# A nanobody against the β-sheet of ribosomal protein bS6

This site on small ribosomal subunit protein bS6, from an unclassified Nitrospinota bacterium, poses a mixed chemical problem. Its strands expose aliphatic and aromatic side chains among glutamates, lysines and arginine, so a binder has to cover a greasy surface while accommodating charges of both signs. All structures and binding outcomes here came from a prediction model, and none was measured experimentally.

Target sequence: MRPYESIFVLKPDLDEKKVDGQIEKVKEFIEKNGGKVITLEKWGKKKLAYIVKKNRFGIYVFIHFESEPALISNLQRNYKLNEDIIRYMTVLYKESAKKAAPEERASSGLQNAEGVTEAEDDMIEGAL

Starting nanobody: QVQLVESGGGLVQPGGRLRLSCAASGFNIHRALIQWYRQSPGTERELVAAIAFSVGMIDYGDSVKGRFTISRDNAKTTVYLEMNSLKPEDTATYYCSASTASGTYWGRGTQVTVSS

Folding the sequences together gives this model.
Amino acid sequence: MRPYESIFVLKPDLDEKKVDGQIEKVKEFIEKNGGKVITLEKWGKKKLAYIVKKNRFGIYVFIHFESEPALISNLQRNYKLNEDIIRYMTVLYKESAKKAAPEERASSGLQNAEGVTEAEDDMIEGAL
Amino acid sequence: QVQLVESGGGLVQPGGRLRLSCAASGFNIHRALIQWYRQSPGTERELVAAIAFSVGMIDYGDSVKGRFTISRDNAKTTVYLEMNSLKPEDTATYYCSASTASGTYWGRGTQVTVSS
């Protein structure tokens, strides 16, 4: 079991009930595949730096969980196939991240986190 | 209690560079989305860069991509915006914001002026 952090961004037009349903689907996917959800936070609807799949806003959800590494590729595929998720990223959780870390561009490469993110295809367009 | 303090603004010539800082206190920055916005008089506020502090998810607006770099310093709970190849149209007040589960917080801003 390794600790991971993940962010997924939902379409902005989902109402609160649909947002909660999507969150529950992700939690259930992790738990049914041998993971353990530790913390989940809704950060709310936020403006995106660029248009992502025709959206200027997204609903950010943060999740901290533990799992075997093999779950990560399946989680990333689950995200990719979900039409309500417009952006996502998953990385290894590092307690030592409190130490000074090198600057990094949008990358999941802190601890060989899965490289299946859509960051390069989902870059945010600057809009208010 | 919650504070975001921007610094590093100033007057610079076209083609120059500046490094802005956003020093955060009073909340857990590791559980925050940090965004840099800019606004010129008479215009709407523009989101130029974002970083989810702990995960490291980074995004840039098209107007600054390739010229600006957002980064973090975990030891100082600080986010930076390195601005290179500055243009007169980059002249604005630059604001840092933090979005958390409990709400969105704003700094007071720092002025950047790009002029010959």

Numbering is sequential along each chain, not by an antibody scheme. Each candidate was made from, and compared with, the working design, meaning the best nanobody up to that point.

## Target Lys46 and its aromatic neighbours

The first candidate, I58L with S99N, scored below the starting design. In CDR3, Ser99 had hydrogen-bonded to target Lys46, whereas Asn99 only rested against it. The pose shifted, with binder Leu58 gaining a backbone hydrogen bond to target Arg87 and binder Asp59 meeting target Ala49. These gains may not have offset the lost bond, and neither change was kept.

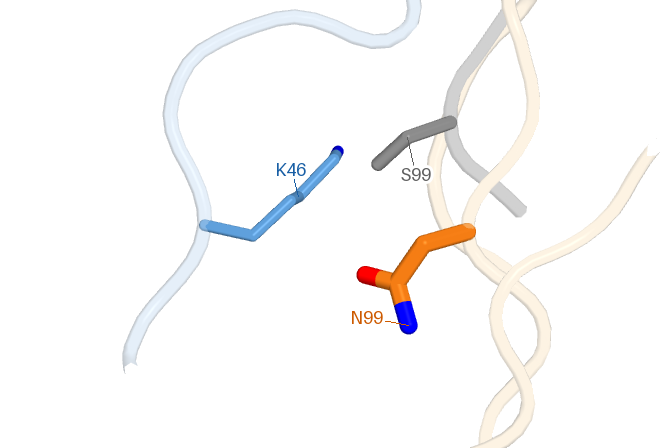
S99N beside target Lys46, with the old side chain in gray, the new one in orange and target residues in blue. In every panel, a dashed line is a polar contact in that particular model; the text goes by what most predictions agree on, which may be fewer bonds.

With L33Y and S54N, predicted binding was much weaker. Tyr33 in CDR1 kept leucine's contacts with target Trp43, Lys46 and Tyr60 and added a hydrogen bond to Tyr60, but Asn54 in CDR2 lacked serine's bond to target Glu5. As the binder shifted, its Gln35 and Leu47 both let go of target Lys47. The starting design stayed in place.

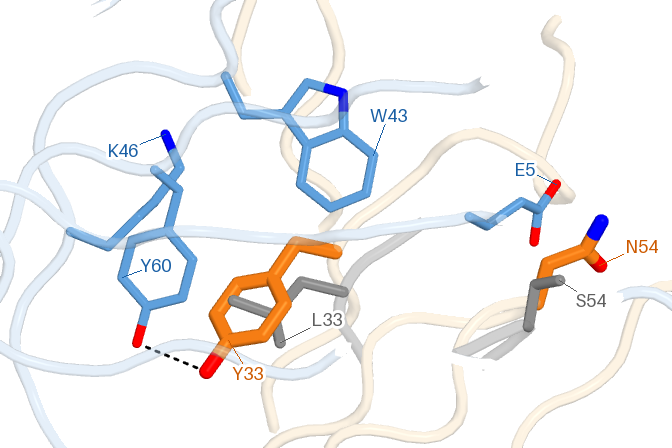
L33Y and S54N with target Glu5, Trp43, Lys46 and Tyr60.

## CDR2 around target Arg87

D59N with S99G underperformed badly in silico. Binder Asp59 had formed a salt bridge with target Arg87, and Ser99 a hydrogen bond with target Lys46. Asparagine lacks the charge and glycine the hydroxyl, which may explain why the model could no longer place the nanobody reliably.

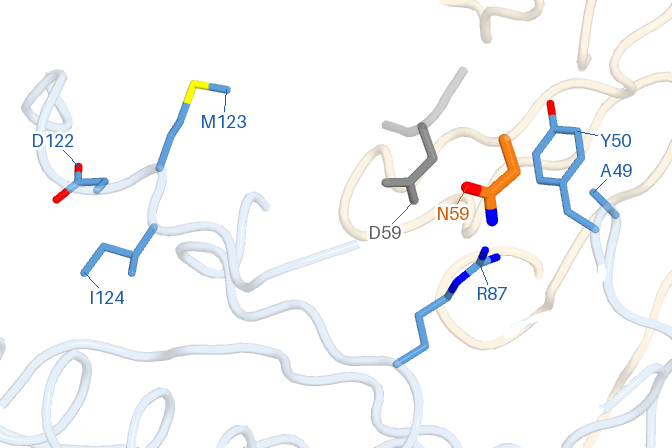
D59N near target Ala49, Tyr50 and Arg87.

Combining M57Y and A101H was predicted to diminish binding sharply. Binder Met57 had lain across target Ile7, Tyr60, Arg87 and Met89, and binder Ala101 against target Glu41. Rigid rings may have fitted poorly where a flexible chain and a methyl group had sat, but no dependable complex emerged to show this.

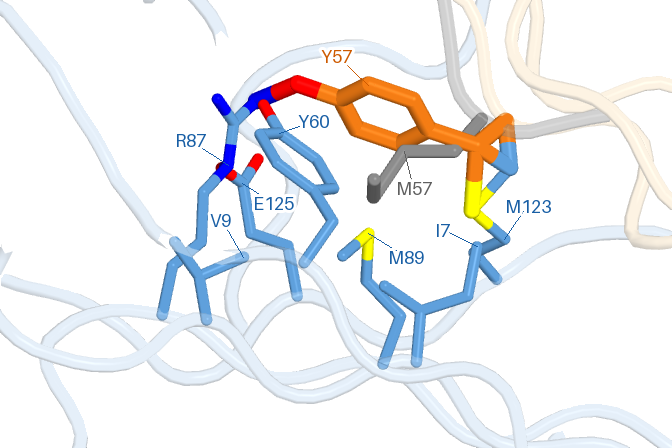
M57Y among target Ile7, Val9, Tyr60, Arg87 and Met89.

The candidate carrying I58T and D59L scored far below the working design. Binder Ile58 had only grazed target Arg87 and Met123, while leucine at 59 could not replace aspartate's ion pair with Arg87. The binding mode was left uncertain.

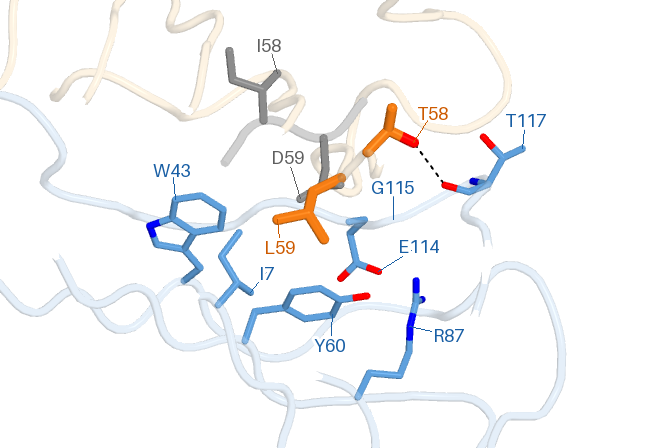
D59L and I58T with target Ile7, Trp43, Tyr60 and Arg87.

For D59S with T100G, the modelled interface deteriorated severely, and the pose was again unresolved. Binder Thr100 had merely brushed target Lys42 and Trp43, though glycine could have loosened CDR3. Serine kept position 59 polar but offered target Arg87 no countercharge.

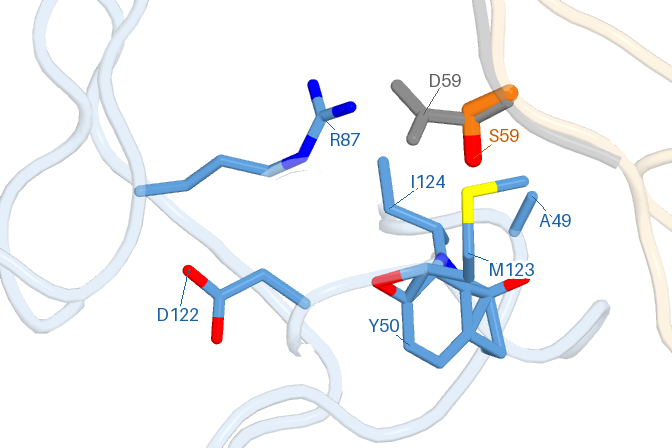
D59S, with the variant laid onto the earlier design's pose, near target Ala49, Tyr50 and Arg87.

L33S and D59Q together gave far weaker predicted binding, with no trustworthy placement. Serine removed much of the hydrocarbon that binder Leu33 had laid on target Trp43, Lys46 and Tyr60, and glutamine neutralized position 59. Every neutral replacement of Asp59 had fared badly, suggesting that its charge mattered, although each came with a second change. The starting sequence remained the working design.

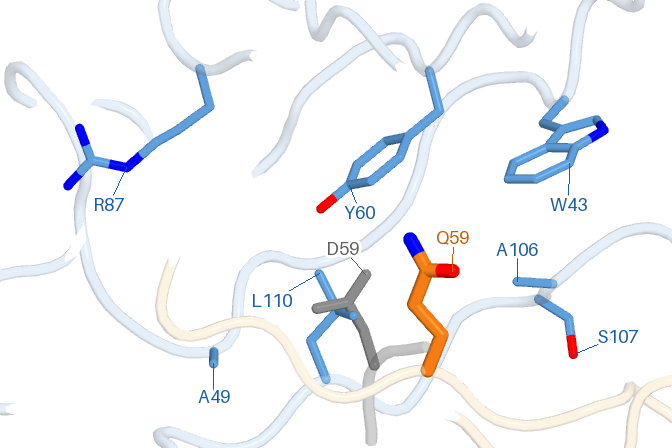
D59Q with target Trp43, Ala49, Tyr60 and Arg87.

## CDR3 and target Lys46

I29V with T104D outperformed the working design in silico. Binder Thr104 had hydrogen-bonded to target Lys46, and Asp104 formed a salt bridge there, a natural match for an ammonium group. Position 29 had no stable target contact in either form. The pose adjusted so that binder His30 hydrogen-bonded to target Glu5 and Ser54 met target Phe62, while binder Arg31 lost its packing against target Glu41. The ion pair was a plausible contributor, but the changes were not tested separately. Both were carried forward.

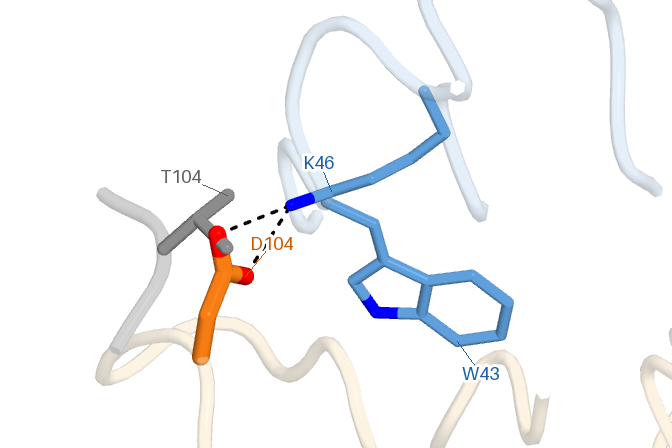
T104D beside target Trp43 and Lys46.

The pairing of S99D and D104K was predicted to diminish binding greatly. Asp99 took over the salt bridge to target Lys46, while Lys104 found no lasting partner, perhaps repelled by that same lysine. In the shifted pose, binder Arg31 packed against target Glu41 again, but His30 left target Glu5 and Leu33 left target Trp43. A bridge to Lys46 was evidently not sufficient in itself, and Ser99 and Asp104 were retained.

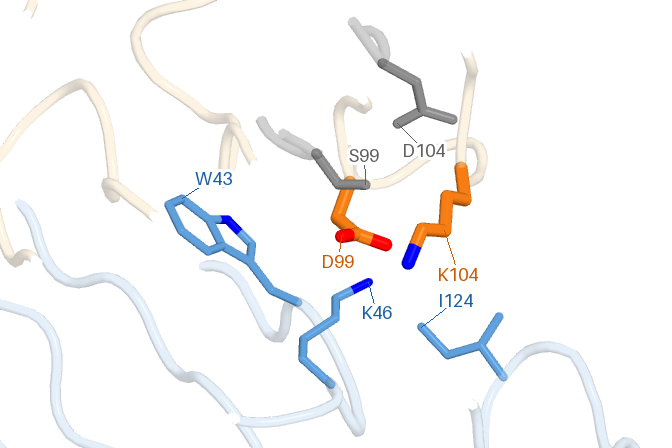
S99D and D104K near target Trp43 and Lys46.

## The binder's loops across the sheet

L33F with Q35V scored far below the working design. Phenylalanine put a ring where binder Leu33 had fitted against target Trp43, Lys46 and Tyr60, and valine could not make Gln35's side-chain hydrogen bond to the backbone of target Lys47. Either could have been why the model settled on no reliable arrangement.

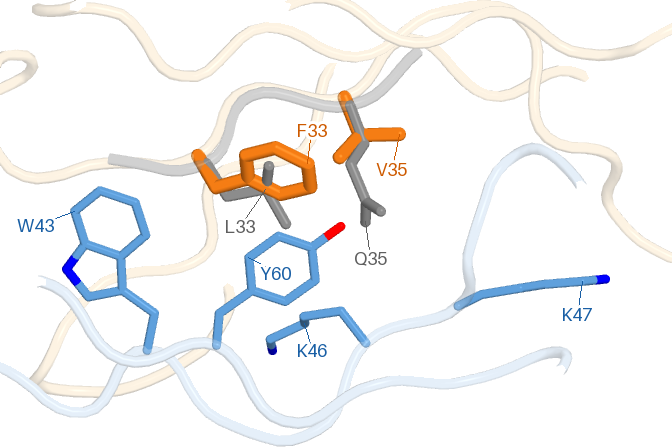
L33F and Q35V, with the variant laid onto the earlier design's pose, beside target Trp43, Lys46, Lys47 and Tyr60.

After G56F and D104V, the modelled interface deteriorated markedly. Binder Gly56 had scarcely reached target Met89. In a different pose, Phe56 lay against target Leu48, Ala49, Tyr50 and Arg87, and its backbone hydrogen-bonded to Ala49 and Tyr60. Val104, unable to pair with target Lys46, sat against target Leu92 and Lys94. These new contacts seemed a poor trade for the original arrangement, which was kept.

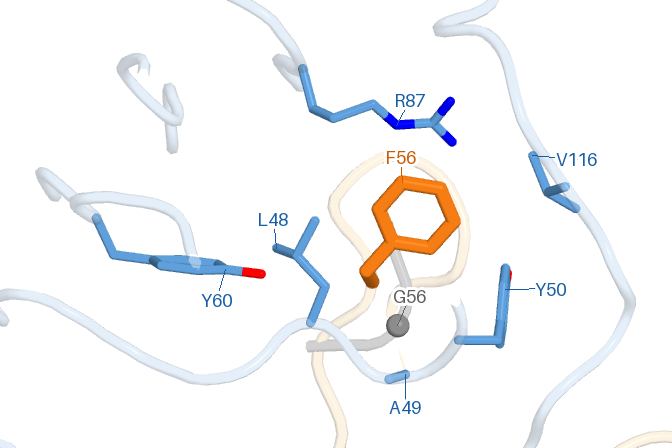
G56F, with the old binder laid onto the new pose, near target Leu48, Ala49, Tyr50, Tyr60 and Arg87.

A32S with A52V was predicted to boost binding. In CDR2, Ala52 had hardly reached target Ile7 and Trp43, whereas Val52 nestled against both and against target Tyr60. Binder position 32 only skimmed Trp43 before and after. With the accompanying shift, binder Arg31 gained packing on target Thr39, Ser54 left target Phe62, and Ser99 lost its hydrogen bond to target Lys46. Valine plausibly filled a small hydrophobic gap, though its effect was not isolated from serine's. This became the working design.

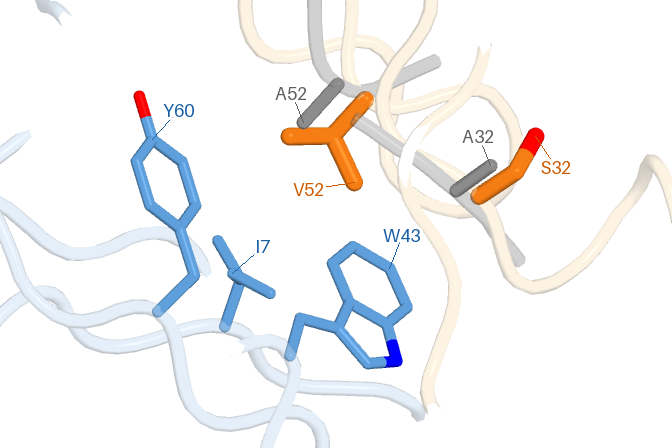
A52V and A32S with target Ile7, Trp43 and Tyr60.

The L33Y and V55K candidate underperformed by a wide margin in silico and had no well-defined pose. Binder Val55 had sat against target Glu5, Ser6, Ile7, Met89 and Val91. Despite the nearby glutamate, this mostly nonpolar patch probably suited a long, charged lysine poorly. Tyrosine also added bulk at binder position 33, so the cause remained ambiguous.

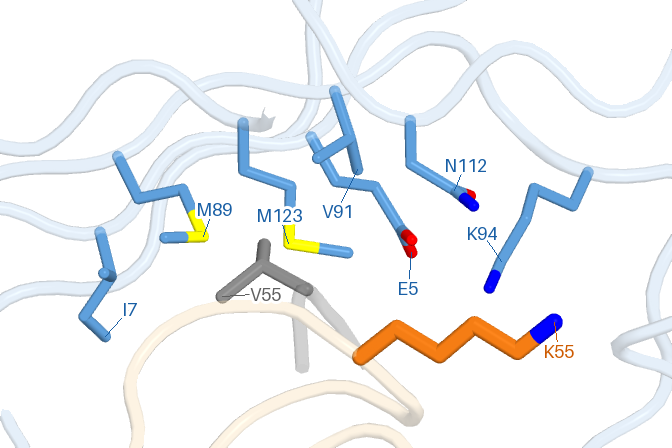
V55K, with the variant laid onto the earlier design's pose, near target Glu5, Ile7, Met89 and Val91.

Predicted binding was much weaker with R31F and M57F. In CDR1, Arg31 had made a salt bridge to target Glu41, hydrogen-bonded to His64 and lain against Thr39 and Phe62. Phe31 kept only the Phe62 contact. Binder Phe57 preserved methionine's contacts with target Ile7, Arg87 and Met89, but binder Val55 lost target Ser6 and Ile7. Both the missing polar bonds and crowding in CDR2 may have contributed.

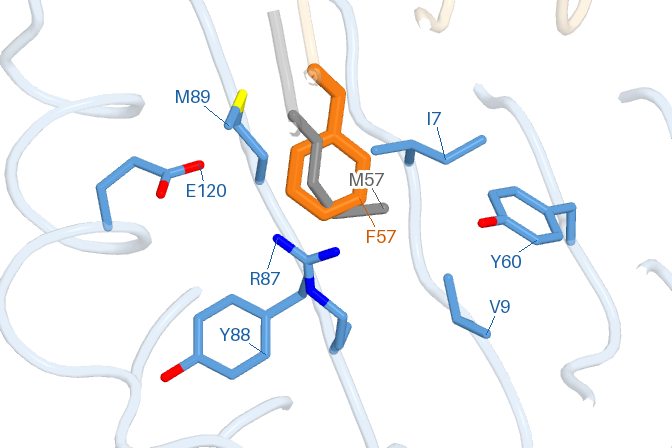
M57F among target Ile7, Val9, Tyr60, Arg87 and Met89.

F27M with M57T scored far below the working design, leaving the nanobody's position in doubt. Binder Phe27 had made no persistent target contact, though it may have supported CDR1. Short, polar threonine was probably unable to span target Ile7, Arg87 and Met89 as Met57 had.

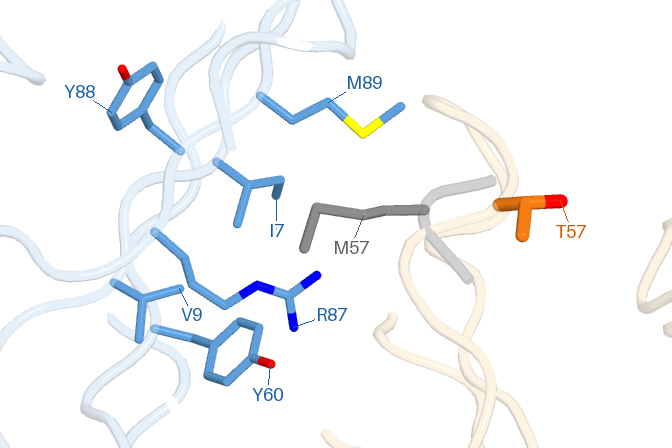
M57T near target Ile7, Tyr60, Arg87 and Met89.

With F27Y and L33Y, the modelled interface deteriorated greatly. Position 27 still had no steady contact with the target. Binder Tyr33 retained leucine's packing and added hydrogen bonds to target Tyr60 and the Lys47 backbone, but the pose shifted and binder Gln35 lost its own bond to that backbone. The same loss had accompanied Tyr33 earlier, suggesting that the ring disturbed the surrounding fit. Neither change was kept.

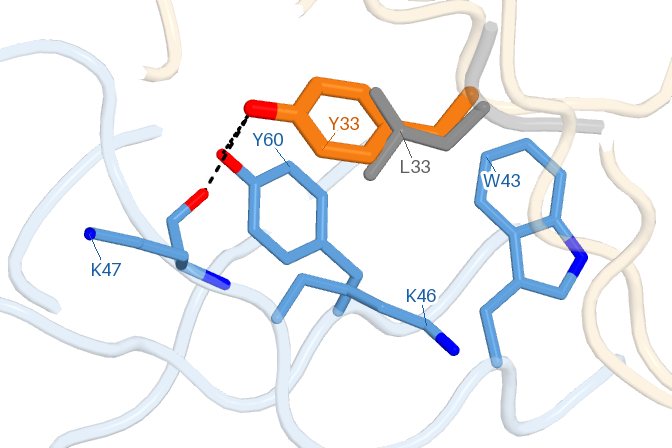
L33Y with target Trp43, Lys46, Lys47 and Tyr60.

## What the target asks of a binder

The best design carried I29V, A32S, A52V and T104D. It far outperformed the starting nanobody in silico, and its interface was predicted with confidence.

Final nanobody: QVQLVESGGGLVQPGGRLRLSCAASGFNVHRSLIQWYRQSPGTERELVAAIVFSVGMIDYGDSVKGRFTISRDNAKTTVYLEMNSLKPEDTATYYCSASTASGDYWGRGTQVTVSS

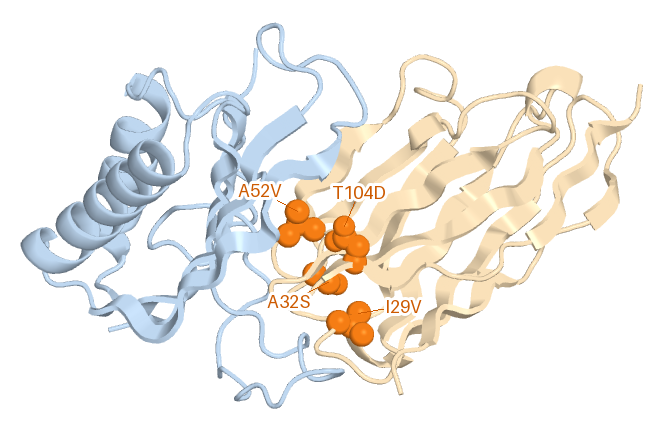
The whole final complex, with the target in pale blue, the binder in pale orange and side chains that differ from the start as orange spheres.

Because changes came in pairs, preferences at single positions are inferences. The predictions favor an aliphatic centre on the binder: Leu33 and Val52 against target Trp43 and Tyr60, Val55 and flexible Met57 over target Ile7 and Met89, and framework Leu47 along target residues 47 to 49.

Around that centre, they favor complementary charges, with binder Arg31 facing target Glu41, Asp59 facing Arg87 and Asp104 facing Lys46. Hydrogen bonds from binder His30 to target Glu5 and from Gln35 to the target Lys47 backbone complete the rim.

The models argue against aromatic rings at binder positions 31, 33, 56 and 57, small polar residues at 33 and 57, lysine at 55, and removal of the negative charge at 59 or 104. Extra hydrogen bonds or packing did not rescue candidates that gave up established contacts elsewhere.